# A Minibinder for the SEC-C Motif: Reading the Interface One Change at a Time

The target is the SEC-C motif from Hyphomicrobiales, possibly a single domain of it: MNCVCGSGKTYDDCCGPLLARTRSAASPEALMRSRYAAYALKDFDYIVETTDPERRDLFDHDVNRAWMEESDFLELRVLGSSEKGSRGTVEFIARFRRGGGPEQSHHERSQFRKARGRWYFSEGEAVD

The starting minibinder, 89 residues long, is: MELSDKERRRLLRKASRALRRYRRRLRRRRRRRRKVYVLFKAKDIEGNTVYVVFMDDPAQFGPPLPFKTKEEAEEFIRERGLEPVPGVQ

In silico complex, binder last:
């Protein structure tokens, strides 16, 4: 079964162990792909757990849970990634649909931070 | 209250620029982030006026929050203790 993150690998060889919490992401890109899979599979707890602990108090659970539940995630295309020390960046385009509405696309540069050996999502910036 | 893809991207770009400047200023002053928002007046795909909130929320995709009235948007803002991002509007 191909992973929903679009890596071309099977789920079990890609995001499966991360979503099962049996392994942590080895890179910012691996974390990004696993978070996308979590959105697609509606695993909200995984999104919270992989959000930077120092910024979790800013994370609105009601808004983001509803958005996840109401969205269909159609495609992820990772354009590039970089890692410098304890910081990482992943640029991607995602396609999604809200309810029965038209497809929308989202181009983002996500920032990641490594703390105590684990990668976390810190913030996203839309790319025009 | 659905935004067109073009309008959603336009508003998100504006919000992202304001948030990027805010984040930069905080880093220079070594201050922690606060719950902040950016509010825009826009049109949905049916031409109706909507009020769209963006938060500096560690959420990917930056989901827009449209409201039918300014009062509803302001109530949402108040309930969450959000502060306006400086230098927007």
């Amino acid at each position: 079964m191909n992973c929903v993150c679009g890596s071309g690998k099977t789920y079990d060889d890609c995001c499966g162990p991360l979503l099962a919490r049996t392994r942590s992401a080895a890179s910012p890109e691996a974390l990004m792909r696993s978070r996308y899979a979590a959105y697609a599979l509606k695993d909200f707890d995984y999104i919270v757990e992989t959000t930077d602990p120092e910024r979790r108090d800013l994370f609105d659970h009601d808004v983001n849970r509803a958005w996840m539940e109401e969205s269909d995630f159609l495609e992820l295309r990772v354009l590039g990634s970089s890692e410098k020390g304890s910081r990482g960046t992943v640029e991607f385009i995602a396609r999604f649909r809200r309810g029965g509405g038209p497809e929308q696309s989202h181009h983002e540069r996500s920032q990641f931070r490594k703390a105590r050996g684990r990668w976390y999502f810190s913030e996203g910036e839309a790319v025009d | 209250m659905e935004l067109s893809d073009k309008e959603r991207r336009r508003l998100l770009r504006k919000a992202s620029r304001a948030l990027r400047r805010y984040r930069r200023r905080l880093r220079r002053r070594r201050r922690r982030r606060r719950k902040v928002y950016v509010l825009f007046k826009a049109k949905d795909i049916e031409g109706n006026t909507v009020y769209v909130v963006f938060m500096d929320d560690p959420a990917q995709f930056g989901p827009p929050l449209p409201f039918k009235t300014k009062e509803e948007a302001e109530e949402f803002i108040r309930e969450r203790g959000l502060e306006p991002v400086p230098g927007v509007q």

Every structure here is modelled, and every effect on binding comes from a computed interface score, not from an experiment.

## Strand 2 and the loop that follows

Comment on whether M55E favours or disfavours binding to the target. The template, meaning the best design so far, is the starting binder, and M55 sits on its strand 2.

Result: it is predicted to disfavour binding, and strongly. In the template, M55 rests against the target's D60 and V63. With E55 the model finds no dependable placement for the binder, so there are no new contacts to read. A likely reason is charge: the change swaps a greasy side chain for an acid right beside the acidic D60. The template stays as it was.

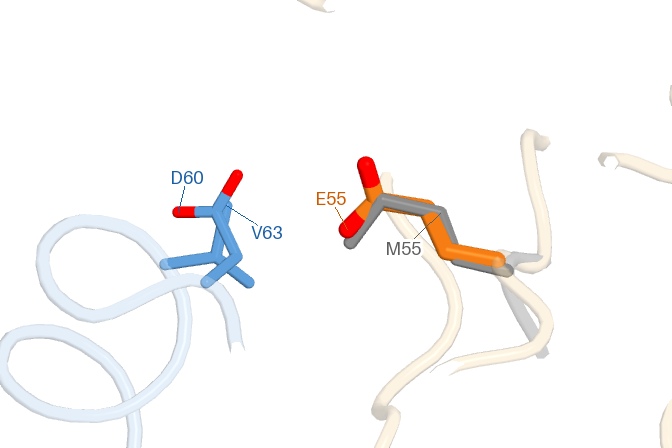
M55E modelled onto the earlier design's pose, with the old side chain gray, the new one orange and the target's D60 and V63 blue. Throughout, dashed lines are the polar contacts of just the one model drawn; the text follows the consensus of the predictions, so the two can differ.

True or false: Q60E would boost the binder's affinity for the target. Q60 lies in the loop after strand 2.

Result: false; predicted affinity goes down, by a wide margin. Q60 nestles against the target's M32 and F121 and hydrogen-bonds to R35 and S110. E60 gets no trustworthy pose. Glutamate is nearly the same size as glutamine, so the added negative charge is the likelier culprit, perhaps because the target's own acid E108 is close to this loop. The template is unchanged.

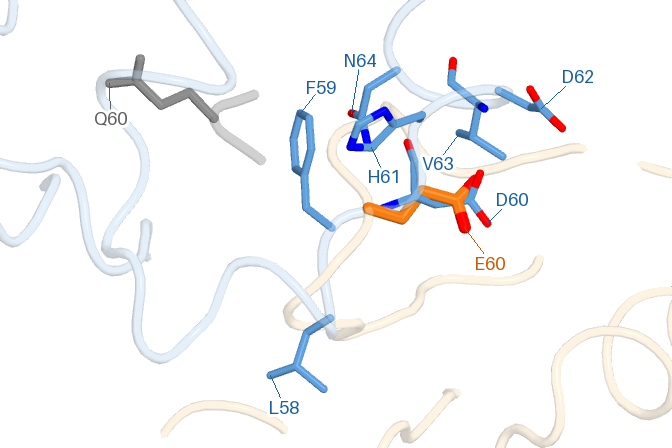
Q60E modelled onto the earlier design's pose, near target residues including F59, D60 and N64.

Would the D56E variant be a stronger or a weaker candidate for binding the target? D56 is in the same loop, at its start.

Result: weaker, by prediction. D56 only grazes the target's L58, and E56 holds no lasting contact at all. Elsewhere, the binder's F61 gains the target's A94, while the backbone of L3 loses its hydrogen bond to Q104. The charge is the same and the side chain only slightly longer, so these contacts don't really explain the loss. The template carries on without this change.

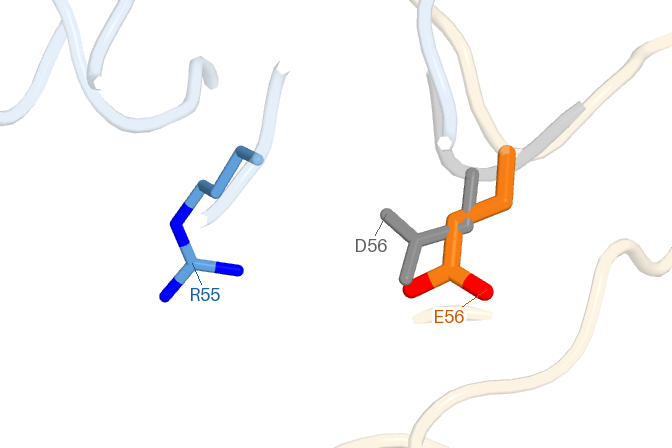
D56E, with the target's R55 drawn.

Describe the change in predicted affinity resulting from A59M. A59 is a small loop residue that sits against the target's F59.

Result: predicted affinity falls. M59 leaves F59 and reaches M32 and Y39 instead. The variant also gains contacts: R27 forms a salt bridge with E123, K35 meets L58 and P58 meets F121. In exchange, P58 gives up T51 and R55, and L3 loses its backbone hydrogen bond to Q104. The larger side chain probably disturbs a loop that already fits. The template keeps A59.

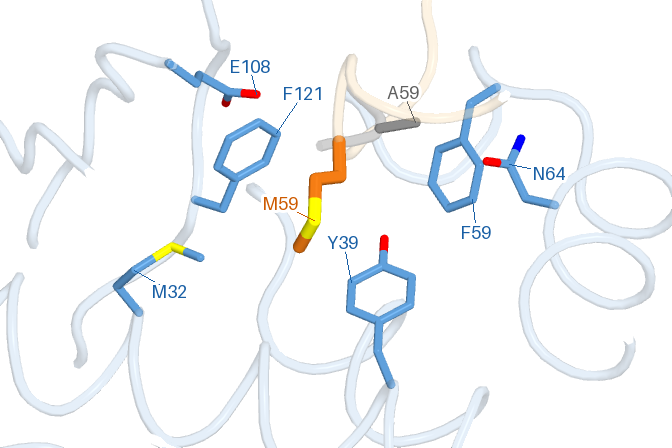
A59M, beside the target's M32, Y39, F59 and F121.

Is this binder improved by P63Y? P63 is further along the loop, against the target's W67.

Result: it appears not; the prediction is about level. Y63 keeps W67, adds V63 and N64, and hydrogen-bonds to N64. F61 also picks up A94 and a backbone hydrogen bond to H106, while A59 lets go of F59. It is a useful caution: a longer contact list need not mean a better predicted binder. The template keeps P63.

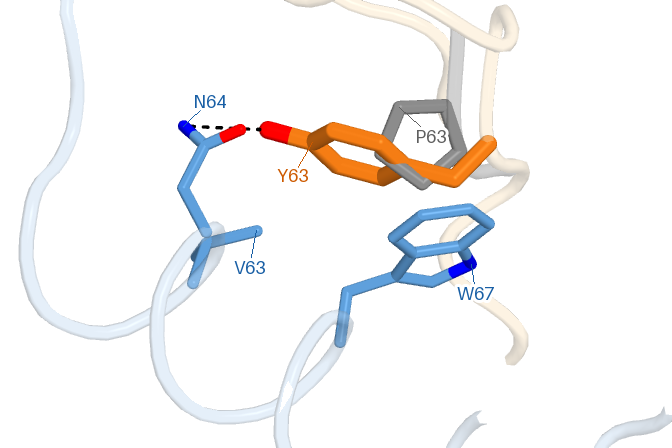
P63Y, with the target's V63, N64 and W67.

## The N-terminal end, helix 1 and the loop again

Comment on whether L3M favours or disfavours binding to the target. L3 is in the loop before helix 1, where its backbone hydrogen-bonds to the target's Q104.

Result: it does neither, according to the prediction. M3 merely brushes Q104, and the backbone hydrogen bond is no longer seen. One nonpolar side chain replaces another, which may be why so little changes. The template keeps L3.

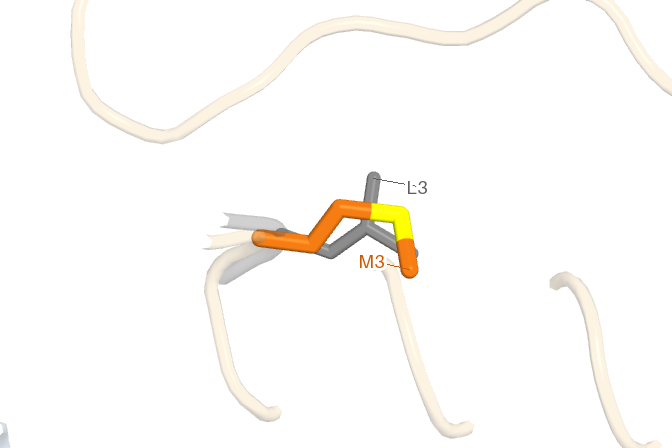
L3M, where no target residue is close enough to be drawn.

True or false: Q60F would boost the binder's affinity for the target. This is the loop position that sits between M32 and F121 and hydrogen-bonds to R35 and S110.

Result: false; predicted affinity stays level. F60 gives up all four of those contacts and just skims E108. Nearby, P58 gains F121, and F61 gains A94 but loses its backbone hydrogen bond to E108. Since an uncharged aromatic is tolerated here even without the hydrogen bonds, their loss alone is unlikely to explain what glutamate does at this position. The template keeps Q60.

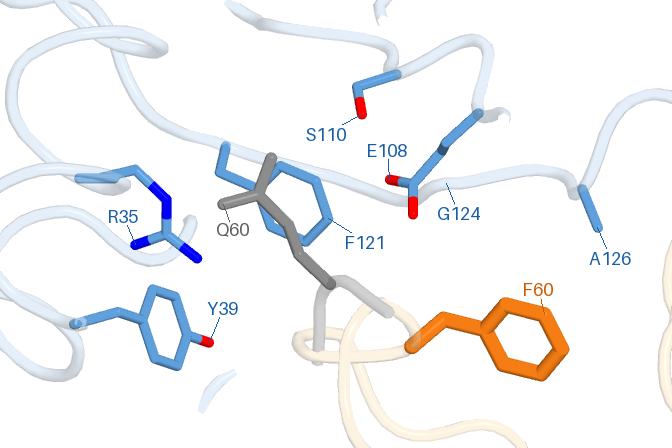
Q60F, among the target's R35, Y39, E108, S110 and F121.

Would the R8K variant be a stronger or a weaker candidate for binding the target? R8 is on helix 1, facing the target's F96, Q104 and S105.

Result: weaker, the model predicts. R8 lies against F96 and Q104 and hydrogen-bonds to Q104 and to the backbone of S105. K8 keeps only the hydrogen bond to Q104. Its neighbours slip too: L3 loses its backbone hydrogen bond to Q104, and D5 loses both Q104 and the backbone of S105. Lysine carries the same charge but has fewer hydrogen-bonding groups, which probably matters here. The template keeps R8.

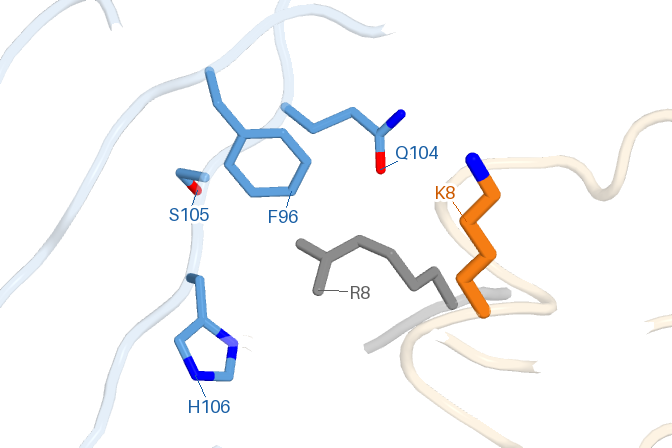
R8K, with the target's F96, Q104, S105 and H106.

Describe the change in predicted affinity resulting from R23L. R23 is further along helix 1, paired with the target's E123 but also near the like-charged R55.

Result: predicted affinity falls. L23 makes no lasting contact, so the salt bridge to E123 is gone, and F61 exchanges its backbone hydrogen bond to E108 for contact with A94. Escaping R55 does not make up for it. A plausible reading is that a greasy side chain suits this acidic patch poorly. The template keeps R23.

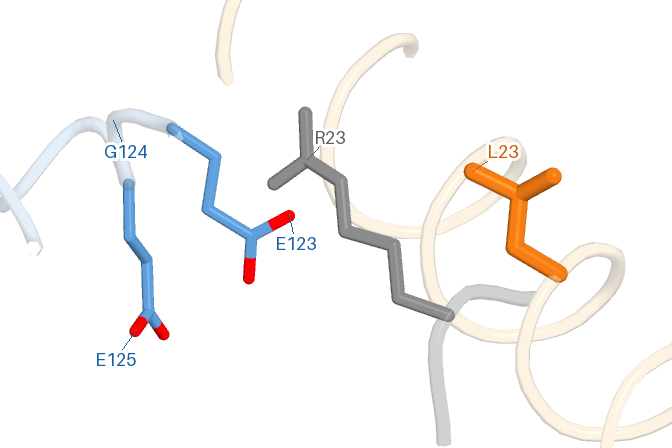
R23L, near the target's E123, G124 and E125.

## Helix 2, then back along helix 1

Is this binder improved by R80V? R80 sits on helix 2 and forms a salt bridge with the target's D60.

Result: it appears not; predicted binding worsens greatly. V80 comes with no reliable pose, so only the old contact can be read. Valine is uncharged and cannot pair with D60, which is the simplest explanation for the drop. The template keeps R80.

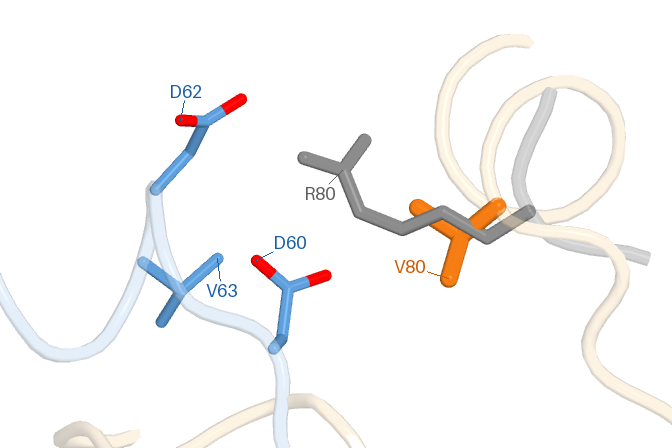
R80V modelled onto the earlier design's pose, by the target's D60, D62 and V63.

Comment on whether R23H favours or disfavours binding to the target. This is the helix 1 position facing E123, with R55 nearby.

Result: it does neither, as far as the prediction can tell. H23 only glances E123, and the salt bridge is not kept. Set beside leucine, this suggests that the full salt bridge is not essential, but that a polar side chain is easier to accommodate than a greasy one. The template still has R23.

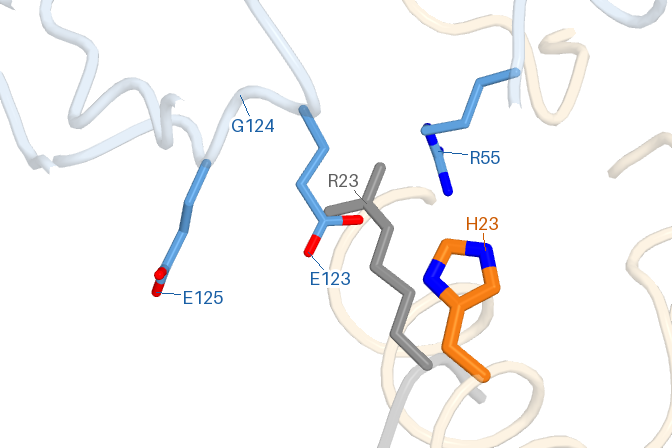
R23H, with the target's R55, E123, G124 and E125.

True or false: L3H would boost the binder's affinity for the target. The change is in the loop leading into helix 1.

Result: false; predicted affinity goes down sharply. H3 keeps no steady contact. D5 loses Q104 and the backbone of S105, and R8 loses its hydrogen bond to Q104. The gains lie elsewhere: I45 reaches P102, F61 reaches M32, and the backbone of Q60 hydrogen-bonds to Y39. Methionine is tolerated at this position, so the polarity of histidine may be the problem, though the contacts do not prove it. The template keeps L3.

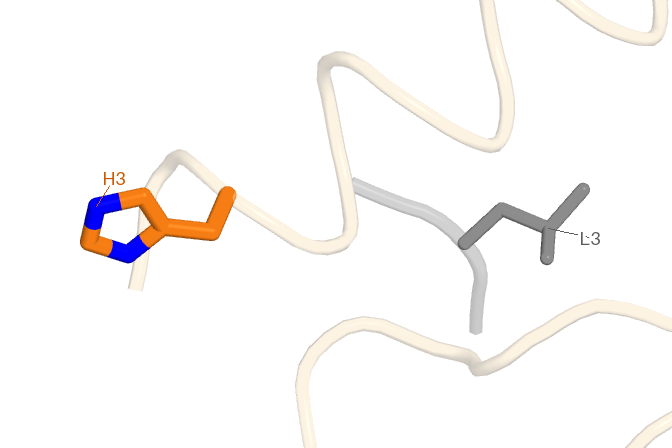
L3H, with the old binder placed on the new pose and no target residue close enough to be drawn.

Would the R34K variant be a stronger or a weaker candidate for binding the target? R34 is in the loop after helix 1, at the fringe of the target's L58.

Result: neither; it is predicted to be equivalent. K34 has the same marginal contact with L58 and the same positive charge, which fits the flat outcome. F61 gains A94, while L3 loses its backbone hydrogen bond to Q104 and A59 loses F59. The template keeps R34.

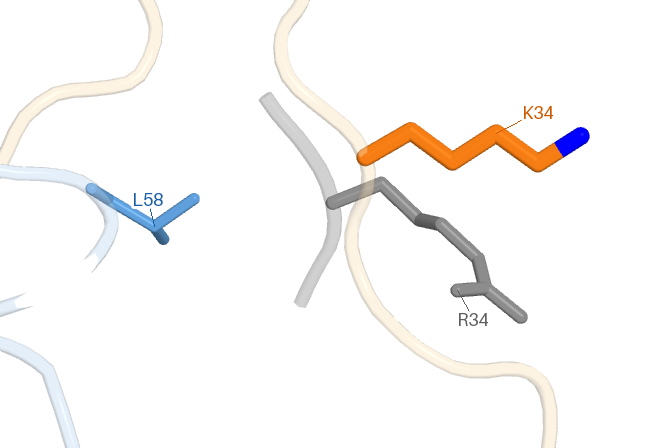
R34K, with the target's L58.

## Helix 2 and the surrounding loops

Describe the change in predicted affinity resulting from F76M. F76 is on helix 2, against the target's V63.

Result: predicted affinity rises. M76 hardly contacts V63, so the gain does not come from a tighter grip there. Instead E2 meets G101, I45 meets P102 and F61 meets Y36, while A59 loses F59. Perhaps a slimmer nonpolar side chain lets the binder settle better, but that is only an inference. F76M is carried forward, and the template now contains M76.

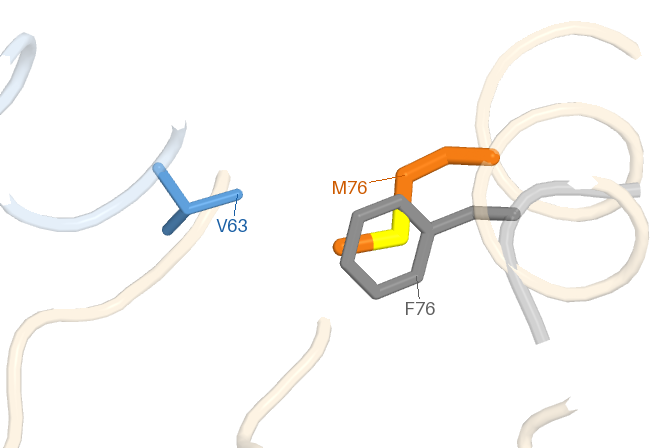
F76M, with the target's V63.

Is this binder improved by Q60E, now that the template contains M76?

Result: it appears not; predicted binding is much worse. Q60 still has M32, F121, R35 and S110 as partners, and E60 again yields no pose worth trusting. The new background does not rescue the acid, which is consistent with a negative charge being unwelcome here. The template keeps Q60.

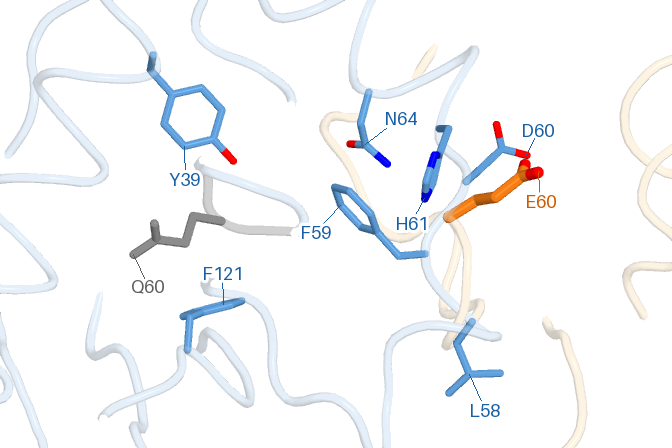
Q60E modelled onto the earlier design's pose, near target residues including Y39, D60 and F121.

Comment on whether P66D favours or disfavours binding to the target. P66 is on strand 3, at the edge of the target's R98.

Result: it is predicted to disfavour binding, and strongly. An acid might be expected to pair with R98, yet D66 holds no lasting contact. E2 loses G101, I45 loses P102 and L3 loses its backbone hydrogen bond to Q104. R33 gains R55, and D57 gains F59 and the backbone of D60. Why one edge residue costs so much is not clear from the contacts. The template keeps P66.

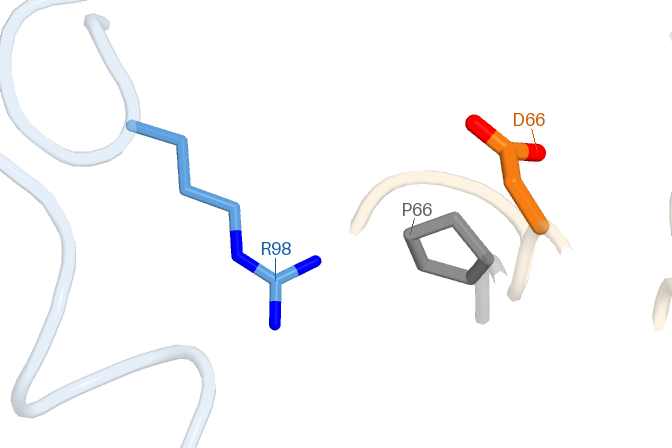
P66D, with the target's R98.

True or false: D57Q would boost the binder's affinity for the target. D57 is in the loop after strand 2, hydrogen-bonded to the target's N64.

Result: true; predicted affinity goes up. Q57 keeps N64 and adds a hydrogen bond to the backbone of D60. A59 regains F59, while F61 loses Y36 and P64 loses its backbone hydrogen bond to R98. Removing a negative charge next to the acidic D60 probably helps. D57Q is carried forward, joining F76M in the template.

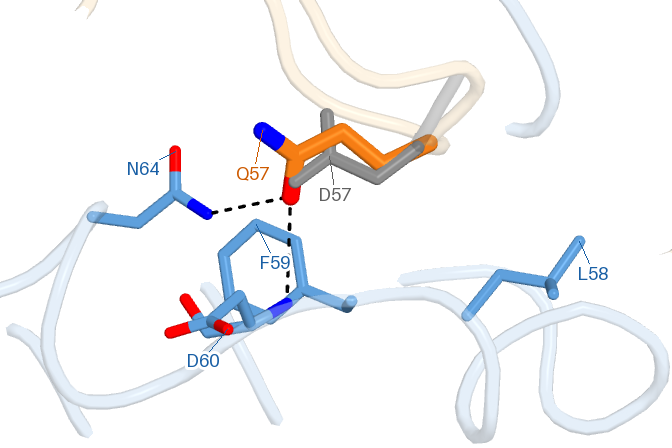
D57Q, with the target's L58, F59, D60 and N64.

Would the I45V variant be a stronger or a weaker candidate for binding the target? I45 is a loop residue resting on the target's P102.

Result: neither; the prediction sees them as equivalent. V45 is slightly smaller but still greasy, and it keeps the contact with P102. The template keeps I45.

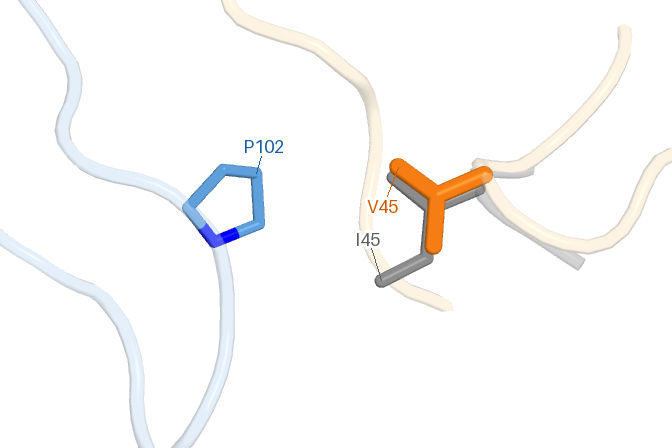
I45V, with the target's P102.

The best design is therefore the starting binder with F76M and D57Q, predicted to be far better than the start: MELSDKERRRLLRKASRALRRYRRRLRRRRRRRRKVYVLFKAKDIEGNTVYVVFMDQPAQFGPPLPFKTKEEAEEMIRERGLEPVPGVQ

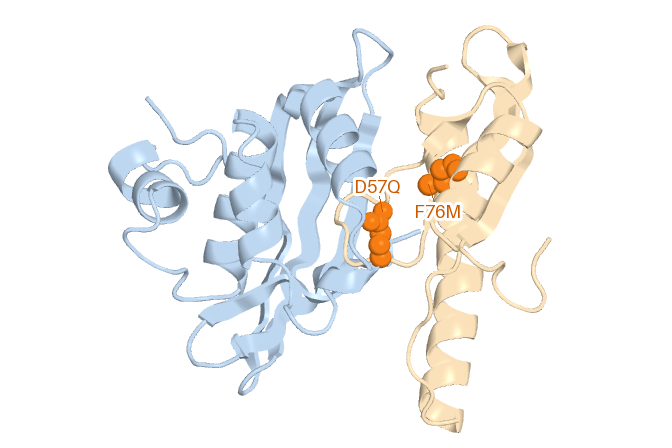
The whole final complex, target pale blue and binder pale orange, with the side chains that differ from the start as orange spheres.

## What this target wants from a binder

The predictions favor a greasy centre ringed by well-placed polar and charged groups. At the centre, the binder's F61 fills a pocket formed by the target's Y39, W67, F73, F92, A94 and H106. No variant tests it, so its importance is inferred from contacts alone.

Around D60, the predictions favor positive or neutral side chains: R80 over valine, Q57 over aspartate, and M55 over glutamate. Position 60 accepts glutamine or phenylalanine, but glutamate fails in both templates. On helix 1, R8 does more than lysine can, and position 23, facing E123, takes arginine or histidine better than leucine. Position 3 tolerates leucine or methionine, not histidine.

Size matters as well. Position 59 favors small alanine over methionine, and position 76 favors methionine over phenylalanine. D56 and P66 are best left alone, for reasons the contacts leave open. Positions 34, 45 and 63 look forgiving of the one change tried at each.

Above all, the predictions advise against adding acids near D60 or at position 60, and against judging a variant by how many contacts it gains.